The target was an HAD-IB family hydrolase from Campylobacter.

Target sequence: MQSEIYAFFDFCETITNFQTLEAFLPIIKNCNPNYSEENNFKRRKEYSELDLQYPTYEVLIDCPIHKVKHKAKEFIYDRVLKNINNNILNKLFWHQDQGHIVAIVSGGLSIYIDEFANLYDIKHVVAVDLECQAGVFTGNIDGIHTMQERKLYKLSQIFDIRNIDLENSYAYSDCVSDIPLLSFVGNPYVVECGKDVRWAKLLNFNIIKGN

Starting nanobody, numbered sequentially along the chain: EVQLQASGGGLVQAGGSLRLSCAASGRAIRIILMAWFRQAPGKEREFVTAIGIGGSDTSYTDSVKGRFTISRDNAKNTVYLEMNSLKPEDTAVYYCATSPNLNEDTIYRPEGYNYWGQGTQVTVSS

Predicted complex (target, then binder):
């Protein structure tokens, strides 16, 4: 079995120069026609009384899927494409040109990251999927939250690890919580984005400027 | 790899019009921003105009506003430059260029563009 070289990229503050999820959720709150503070108050009380797990993304509750998809596309064009770490995007293109398998691995939402990936022919997105029923979102995550060490866990569910040439594969991230992903590969890169990167130097990770 | 072929240049009298086109081939999915630059003899390459992938994000250098119009056809990966009311000062080699992003601080500089066409000569006689 021939193993392949992979390049894993975090999205927020790695490919982009800002936290995309924090910027996206207010857009949904403003466009959700079914957003109701009164209903939210009642729902919080009901869930607390029944000891139920409250939905992760309250602003998405009952939001039509097509409205969120529309806003996701607008968000990519109006905000994300204007705030790219160009050196990191160029590294991503280099990997594609080498025939490496490129994947975005992010705690952001797949619904907007998929729009970005489509623009650049990035075939793999490992991100937070949203639960939907009857044409609307429920506010719940569908499956496992893509954060920290759970990034590796979700990766292992999607990819056959036996097909990954780990020693020659790459990972790019900006933050200490991604040490499991960075330690997974033989070529870890930490993006300097104004944060202290001394932890990366201690672990002998490569440092790259985002620009 | 993206390859750009610019065409449509020529000799025209002052006040005349020309239409330039630039067709992209290769990995067209990396063409987010398309732009025209120009270079007159003895001068540096200067920004003329650019258009983003959405088609409505346009910018123009001051000296061409109201006279030049940029447009793009994403299905053909082609950018156009309609040049009206041409002046002798517009004489230059016109180069098309592409960038994979819309970062504002790099739109106006040649260093912000990954791929360049060979250029097409525009000559405006008095």
């Amino acid at each position: 079995m021939q193993s392949e070289i992979y390049a894993f990229f975090d999205f927020c503050e790695t490919i982009t120069n800002f936290q995309t999820l924090e910027a996206f959720l207010p857009i949904i709150k403003n466009c959700n026609p079914n957003y109701s503070e009164e209903n939210n108050f009642k729902r919080r009380k009901e869930y607390s009384e029944l000891d139920l797990q409250y939905p992760t993304y309250e602003v998405l509750i009952d939001c039509p899927i097509h409205k969120v998809k529309h806003k996701a596309k607008e968000f990519i064009y109006d905000r994300v494409l204007k705030n790219i770490n160009n050196n990191i995007l160029n590294k991503l293109f280099w990997h594609q040109d080498q025939g490496h398998i490129v994947a975005i691995v992010s705690g952001g939402l797949s619904i907007y990251i998929d729009e970005f990936a489509n623009l650049y022919d990035i075939k793999h997105v490992v991100a937070v999927d949203l639960e939907c029923q009857a044409g609307v979102f429920t506010g719940n995550i569908d499956g496992i939250h893509t954060m920290q060490e759970r990034k590796l866990y979700k990766l292992s569910q999607i990819f056959d690890i036996r097909n990954i040439d780990l020693e020659n594969s790459y990972a790019y991230s900006d933050c200490v919580s991604d040490i499991p992903l960075l330690s997974f590969v033989g070529n870890p890169y930490v993006v300097e984005c104004g944060k202290d990167v001394r932890w990366a130097k201690l672990l002998n990770f490569n440092i790259i400027k985002g620009n | 790899e993206v390859q750009l072929q610019a065409s449509g240049g020529g000799l025209v009298q002052a006040g005349g019009s020309l239409r330039l086109s630039c067709a992209a081939s290769g990995r067209a999915i990396r063409i987010i921003l398309m732009a025209w630059f120009r270079q007159a003899p003895g001068k540096e390459r200067e920004f003329v105009t650019a258009i983003g992938i959405g088609g409505s994000d346009t910018s123009y250098t001051d000296s061409v506003k109201g006279r030049f119009t940029i447009s793009r056809d994403n299905a053909k990966n082609t950018v156009y430059l309609e040049m009206n009311s041409l002046k002798p000062e517009d004489t230059a080699v016109y180069y098309c260029a592409t960038s994979p992003n819309l970062n504002e601080d790099t739109i106006y500089r040649p260093e912000g563009y990954n791929y360049w066409g060979q250029g097409t000569q525009v000559t405006v006689s008095s």

All structures, and all verdicts on whether a swap strengthened, weakened or maintained binding, came from computation rather than measurement.

## Mutant 1: I29A and R30Y

Together, the CDR1 swaps I29A and R30Y were expected to enhance affinity. The binder's Arg30 had lain against the target's Phe93, hydrogen-bonded to its backbone and to Gln96, and formed a salt bridge with Asp97. Tyr30 kept only the Phe93 packing, while nearby Arg27 gained a hydrogen bond to Gln96. Ile29 had touched the target's Tyr120 and Asp121, whereas Ala29 sat against Phe93 and Tyr120.

A small side chain beside an aromatic ring may have suited this helical surface, although neither swap could be credited alone. This mutant became the parent sequence.

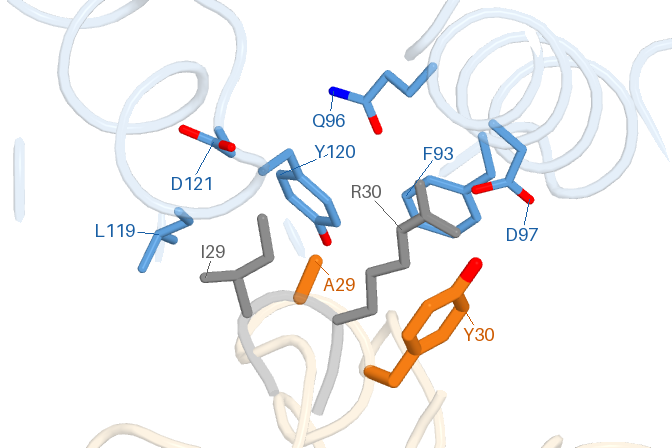
The I29A and R30Y swaps, with old side chains in gray, new ones in orange, and target residues, including Phe93, Asp97 and Tyr120, in blue. Each close-up shows one of several predicted models, with close polar atoms joined by dashes; the text follows the consensus of the predictions, so the two can differ.

## Mutant 2: D57V

With D57V in CDR2, the nanobody was about as likely to bind as before, by the model. Asp57 had formed a salt bridge with the target's Lys82. Valine made no lasting contact, and the binder's Ile32 picked up the target's Leu119. The salt bridge appeared dispensable, as exposed charge pairs often are. The parent sequence was kept.

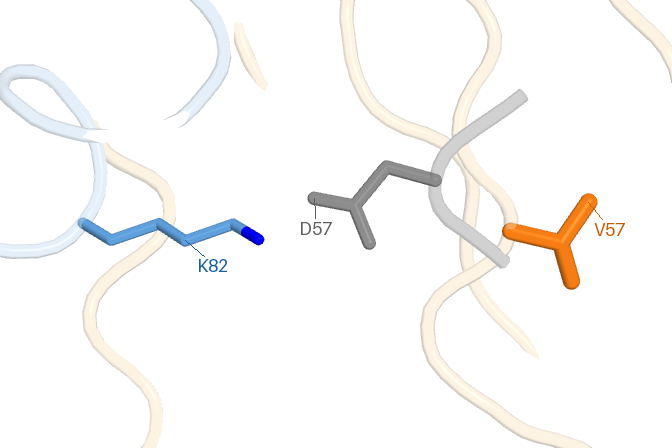
The D57V swap beside the target's Lys82.

## Mutant 3: Y30K

The CDR1 swap Y30K left predicted affinity essentially unchanged. Instead of resting on the target's Phe93, the new lysine hydrogen-bonded to the side chain and backbone of Asn118 and lay along Leu119. The binder's Ile32 also reached Leu119, but Ala29 lost Phe93 and Tyr120, and Arg27 lost Gln96. One set of contacts seemed to compensate for the other, and Tyr30 stayed.

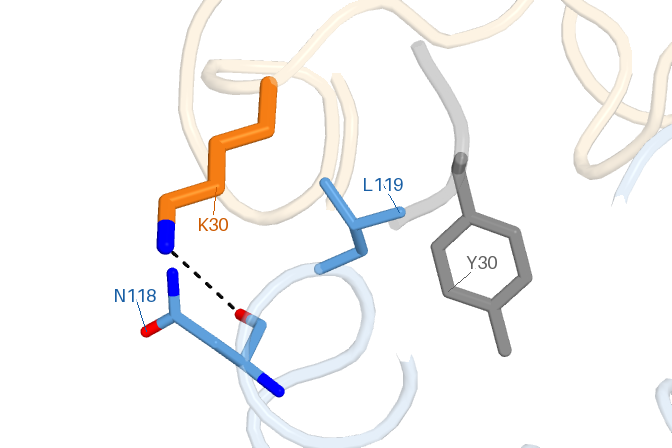
Y30K near the target's Asn118 and Leu119, with the old binder superimposed on the new pose.

## Mutant 4: N103G

N103G, in CDR3, was expected to reduce affinity sharply. Asn103 had hydrogen-bonded to the backbone of the target's loop residues Asn83 and Ile84 and nestled against Ile84. Glycine only grazed Leu81 and Lys82, and the binder's Asn101 lost its hold on Ile84 too, though Ile32 gained Leu119. The asparagine amide probably anchored CDR3 to this loop, so the swap was dropped.

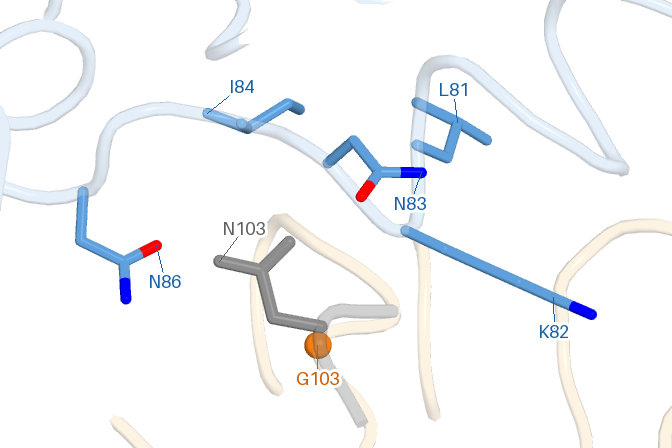
N103G and the target's Leu81, Lys82, Asn83, Ile84 and Asn86.

## Mutant 5: D57G

By the model, D57G made the nanobody far less likely to bind. The binder adopted a different pose, in which this CDR2 position, formerly paired with the target's Lys82, merely brushed Leu203 and Phe205. Losing the salt bridge was an unlikely explanation, since valine had lost it without penalty. Glycine may instead have made the backbone too flexible. Asp57 was retained.

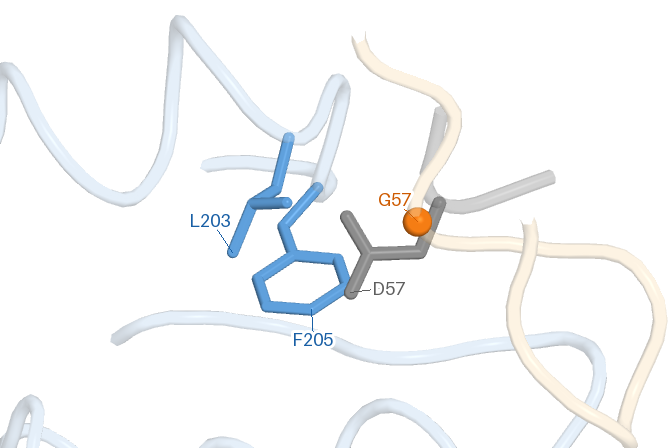
D57G near the target's Leu203 and Phe205, with the old binder overlaid on the new pose.

## Mutant 6: Y30W and N101L

Combining Y30W in CDR1 with N101L in CDR3 was expected to reduce affinity greatly. In the parent sequence, Tyr30 met the target's Phe93, while Asn101 touched Ile84 and hydrogen-bonded to Asn86. The mutant could not be placed reliably on the target, so its contacts were unknown. Leucine cannot make that side-chain hydrogen bond and tryptophan needs more room, but the blame could not be divided. Neither swap was kept.

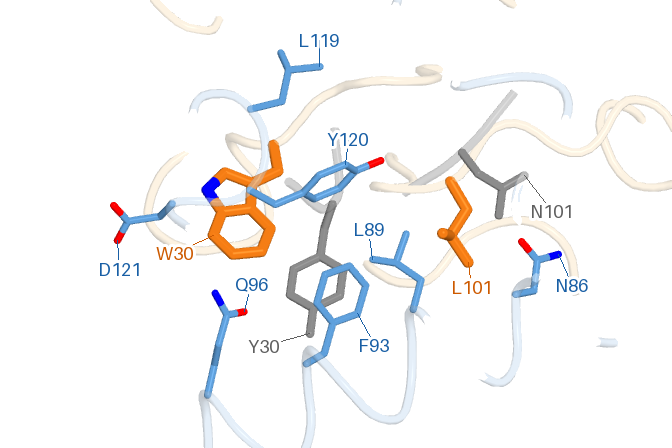
N101L and Y30W, with target residues including Asn86, Phe93 and Tyr120.

## Mutant 7: Y30A and L102V

The mutant carrying Y30A in CDR1 and L102V in CDR3 was much less likely to bind, by the model. Alanine gave up tyrosine's contact with the target's Phe93. Val102, like leucine, made a backbone-to-backbone hydrogen bond with Leu81 and sat against Leu81 and Lys82. Elsewhere, the binder's Ile32 gained Leu81 and Asn103 lost its Ile84 packing.

The missing ring was the most visible change, but the shorter valine might also have fitted less snugly. Both swaps were discarded.

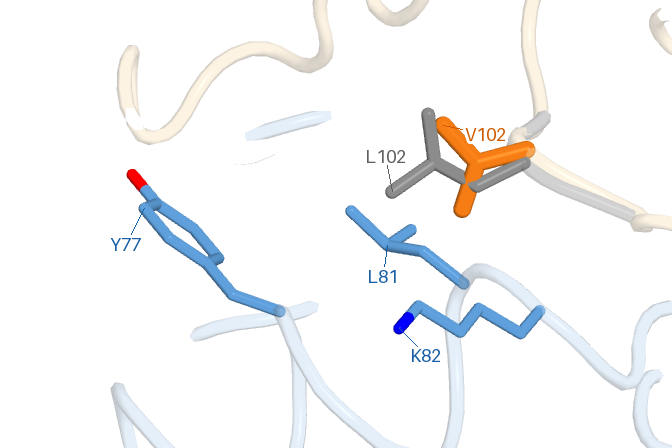
L102V beside the target's Tyr77, Leu81 and Lys82.

## Mutant 8: Y30W

On its own, Y30W was expected to reduce affinity. Tryptophan rested on the target's Phe93 as tyrosine had, while the binder's Ile32 again gained Leu81 and Asn103 eased away from Ile84. The larger ring may have nudged the nanobody into a poorer fit. The predicted loss was milder than in mutant 6, suggesting that N101L had added to the damage there. The parent sequence stood.

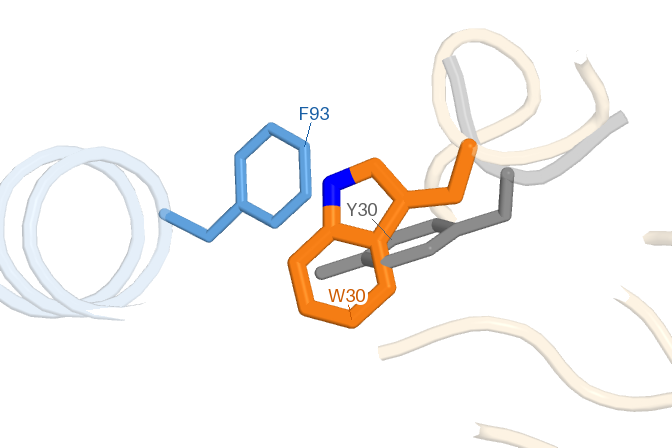
Y30W next to the target's Phe93.

## Mutant 9: N103Q

Lengthening a CDR3 side chain with N103Q made binding less likely, by the model. Glutamine still hydrogen-bonded to the backbone of the target's Ile84, but lost the bond to Asn83 and the packing against Ile84. Keeping an amide probably made this less costly than glycine, while the extra methylene group seemed to misalign it with the loop. Asn103 remained.

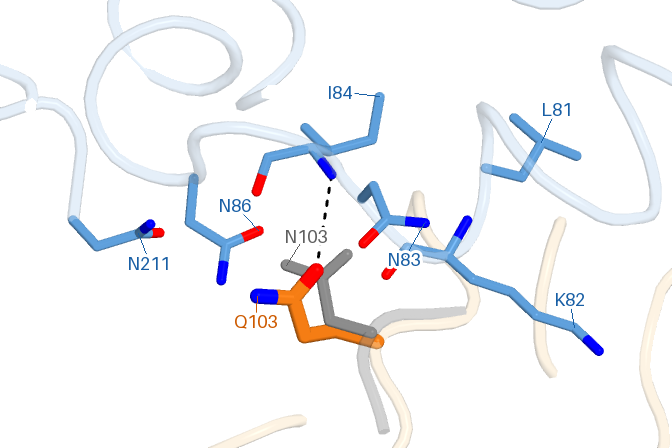
N103Q with the target's Asn83, Ile84 and surrounding residues.

## Mutant 10: A28T

The CDR1 swap A28T was expected to enhance affinity. Ala28 had made no consistent contact, and threonine only skimmed the target's Leu119, while the binder's Asn103 lost its packing against Ile84. These contacts did not explain the gain, though the β-branched threonine may have steadied CDR1. The mutant became the new parent sequence.

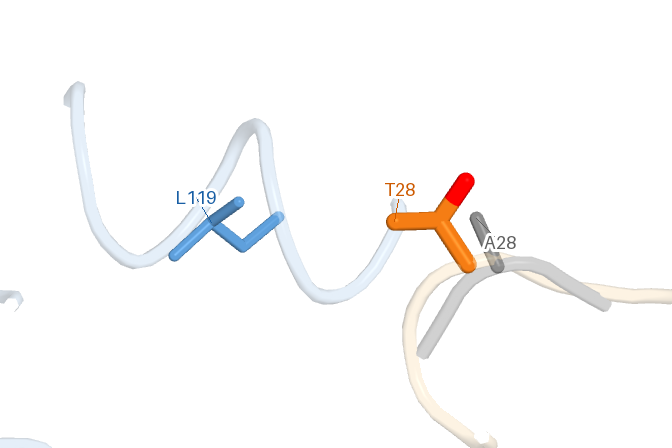
A28T near the target's Leu119.

## Mutant 11: N103S

A large reduction in affinity was expected from N103S. Whereas this CDR3 asparagine had hydrogen-bonded to the backbone of the target's Asn83 and Ile84, serine stayed in only glancing contact with the stretch from Leu81 to Ile84. Alongside glycine and glutamine, this suggested that polarity alone was not enough: the site favored an amide at a particular reach. The swap was set aside.

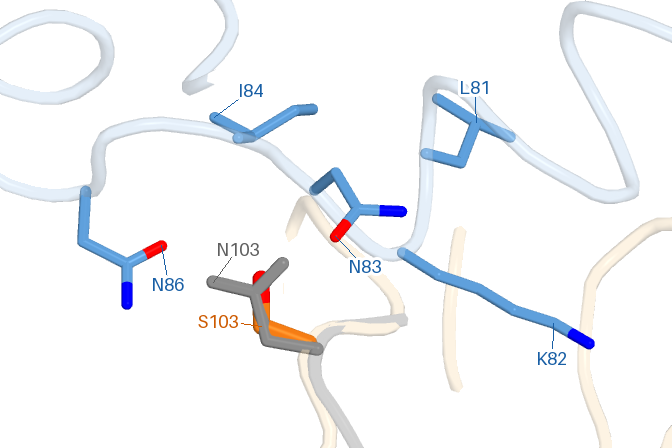
N103S and the target's Leu81, Lys82, Asn83, Ile84 and Asn86.

## Mutant 12: I31M

With I31M in CDR1, the nanobody was more likely to bind, by the model. Neither isoleucine nor methionine engaged the target consistently, although the binder's Asn103 regained its packing against the target's Ile84. Any benefit was presumably indirect, perhaps because the unbranched methionine let the binding loops settle differently. Met31 joined Thr28, Ala29 and Tyr30 in the parent sequence.

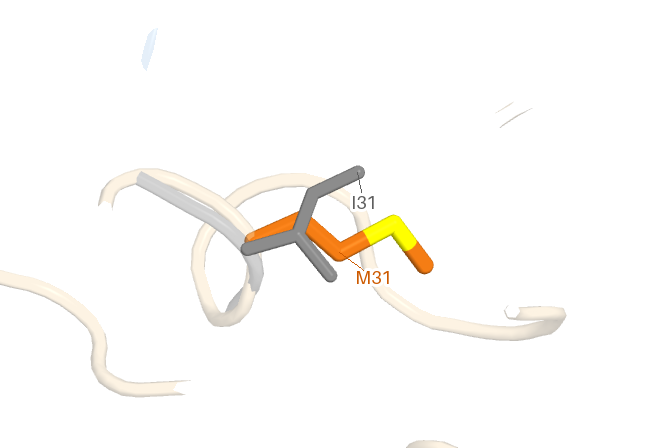
The I31M swap, with no target residue close enough to be shown.

## Mutant 13: A29S

A29S, also in CDR1, was expected to leave affinity about where it was. Serine preserved alanine's contacts with the target's Phe93 and Tyr120 and added a hydrogen bond to the backbone of Leu119. That bond may only have repaid the cost of taking a hydroxyl out of water. Either small residue seemed to fit, and Ala29 was kept.

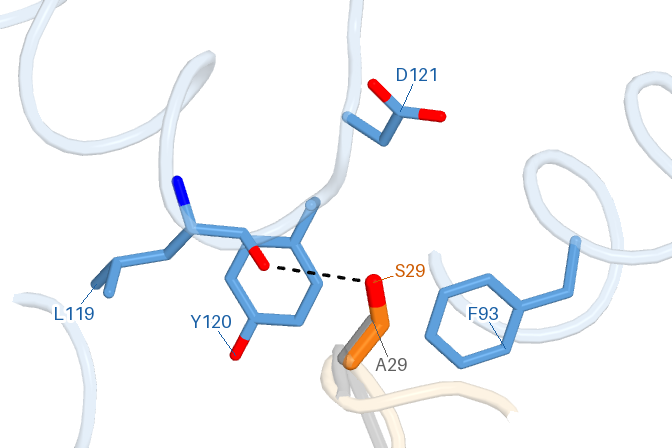
A29S among the target's Phe93, Leu119, Tyr120 and Asp121.

## Mutant 14: Y30S

The Y30S mutant was less likely to bind, by the model. Serine lost tyrosine's contact with the target's Phe93 and, unlike the longer lysine, found no substitute partner. This supported the idea that position 30 in CDR1 needed enough side chain to reach the target. The swap was not carried forward.

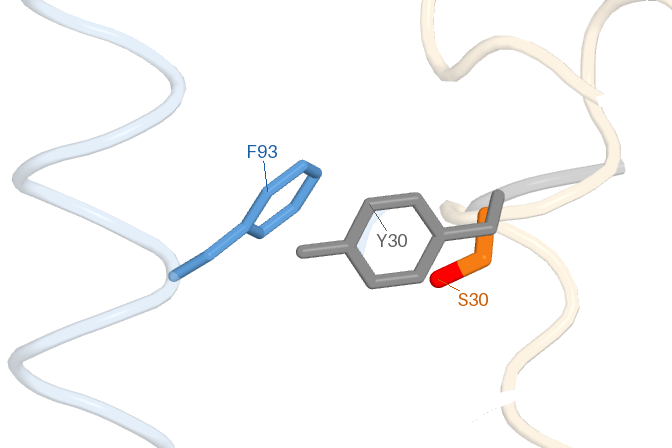
Y30S and the target's Phe93.

## Mutant 15: I107R

Predicted affinity hardly moved with I107R in CDR3. Neither side chain had a persistent partner on the target, which probably explained why a new charge was tolerated. The binder's Asn103 again lost its packing against Ile84, a contact that came and went without tracking the outcomes. The parent sequence was unchanged.

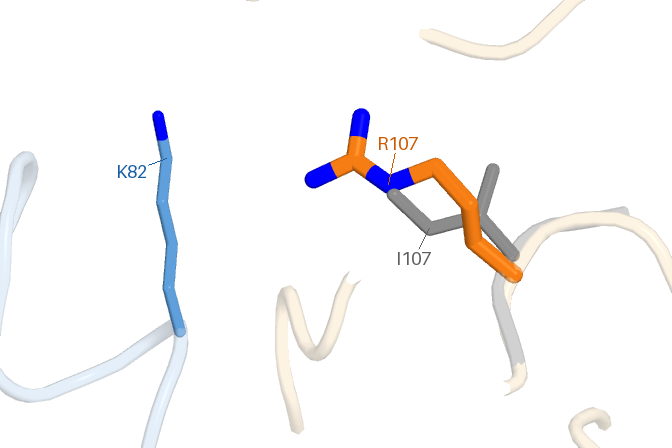
I107R with the target's Lys82.

## Mutant 16: P100I and N103D

The CDR3 pair P100I and N103D was expected to reduce affinity severely. Ile100 kept proline's contacts with the target's Leu89 and Phe93 and the backbone hydrogen bond to Tyr120. Asp103, however, lost the bonds to Asn83 and Ile84 along with the Ile84 packing, and only lightly touched Leu81 and Lys82. The binder's Glu104 gained packing and a salt bridge with Lys82.

Aspartate has asparagine's shape but cannot donate a side-chain hydrogen bond, making it a plausible culprit, although losing proline's rigidity may also have mattered. Neither swap was adopted.

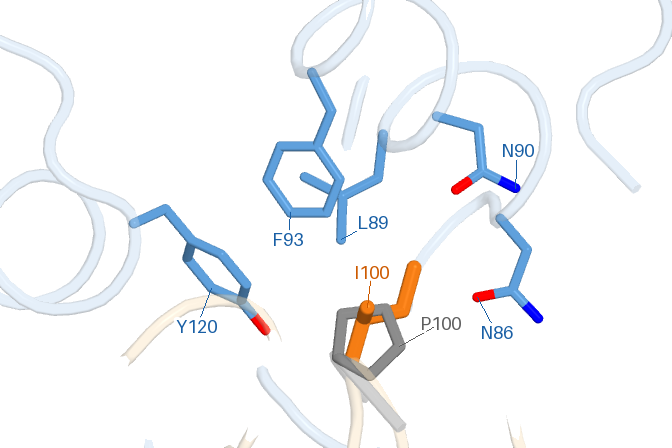
P100I with the target's Asn86, Leu89, Asn90, Phe93 and Tyr120.

## Mutant 17: G54I and P100Y

By the model, G54I in CDR2 together with P100Y in CDR3 made binding far less likely. Ile54 pressed against the target's Tyr77, which glycine had scarcely reached. Tyr100 kept proline's contacts with Leu89, Phe93 and Tyr120 and added packing and a hydrogen bond with Asn90, while the binder's Asn103 lost its Ile84 packing.

The added contacts did not account for the result. Glycine and proline often set a loop's shape, so replacing either could have introduced strain. The parent sequence was retained.

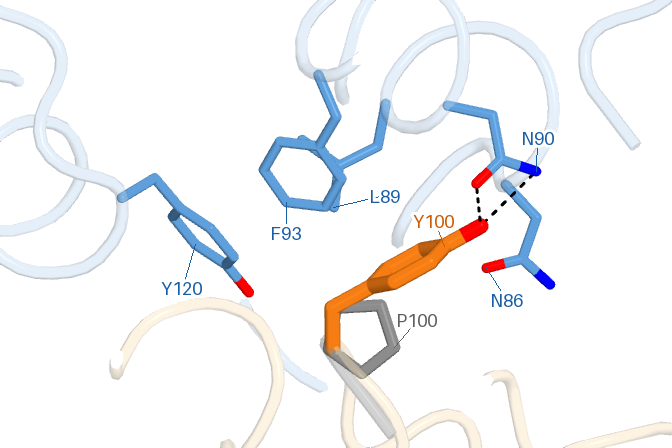
P100Y beside the target's Leu89, Asn90, Phe93 and neighboring residues.

## Mutant 18: Y30L

Y30L in CDR1 was expected to reduce affinity. Leucine still touched the target's Phe93, so contact alone did not distinguish it from tyrosine. With tryptophan and serine also predicted to be weaker, a flat ring of tyrosine's size seemed the best match for Phe93, while lysine had held level with other partners. Tyr30 stayed.

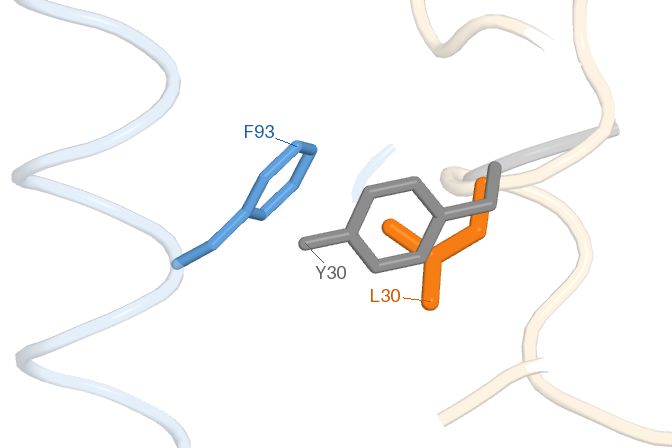
Y30L against the target's Phe93.

## The final design and what the target favors

The best design was mutant 12, carrying A28T, I29A, R30Y and I31M, all in CDR1. By the model, it was far more likely to bind than the starting nanobody, and its interface was predicted with confidence.

Final sequence: EVQLQASGGGLVQAGGSLRLSCAASGRTAYMILMAWFRQAPGKEREFVTAIGIGGSDTSYTDSVKGRFTISRDNAKNTVYLEMNSLKPEDTAVYYCATSPNLNEDTIYRPEGYNYWGQGTQVTVSS

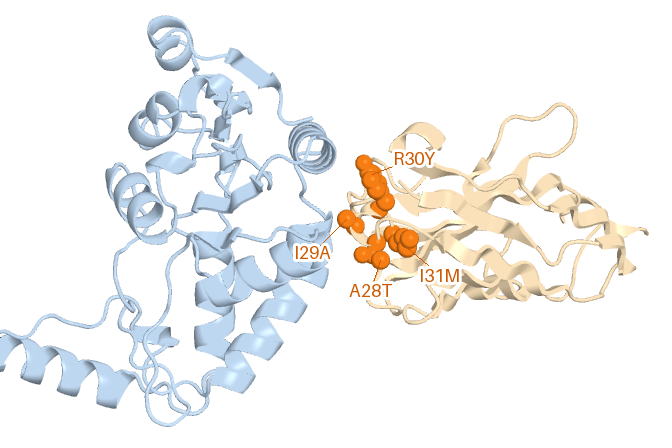
The final complex, with the target in pale blue, the binder in pale orange, and side chains that differ from the start as orange spheres.

On the target's helices, the predictions favored a small alanine or serine at binder position 29 against Phe93 and Tyr120, and tyrosine at 30 against Phe93, with lysine a comparable alternative. Thr28 and Met31 were favored despite little or no direct contact. The binder's Arg27 paired with Asp97, Ile32 covered Leu81, Leu119 and Tyr120, and Ile53 met Tyr77, though these positions were never varied.

In CDR3, the predictions favored the original residues: Pro100 against Leu89 and Phe93, Asn101 bonded to Asn86, Leu102 against Leu81 and Lys82, and Asn103 gripping the backbone of Asn83 and Ile84. The evidence was clearest for Asn103, since positions 100 to 102 were changed only in double mutants.

The predictions argued against shortening or lengthening Asn103, placing serine, leucine or tryptophan at 30, or putting glycine at 57, even though that position's salt bridge was dispensable. Overall, they favored side chains of the right size and a well-placed amide over extra bulk or additional contacts.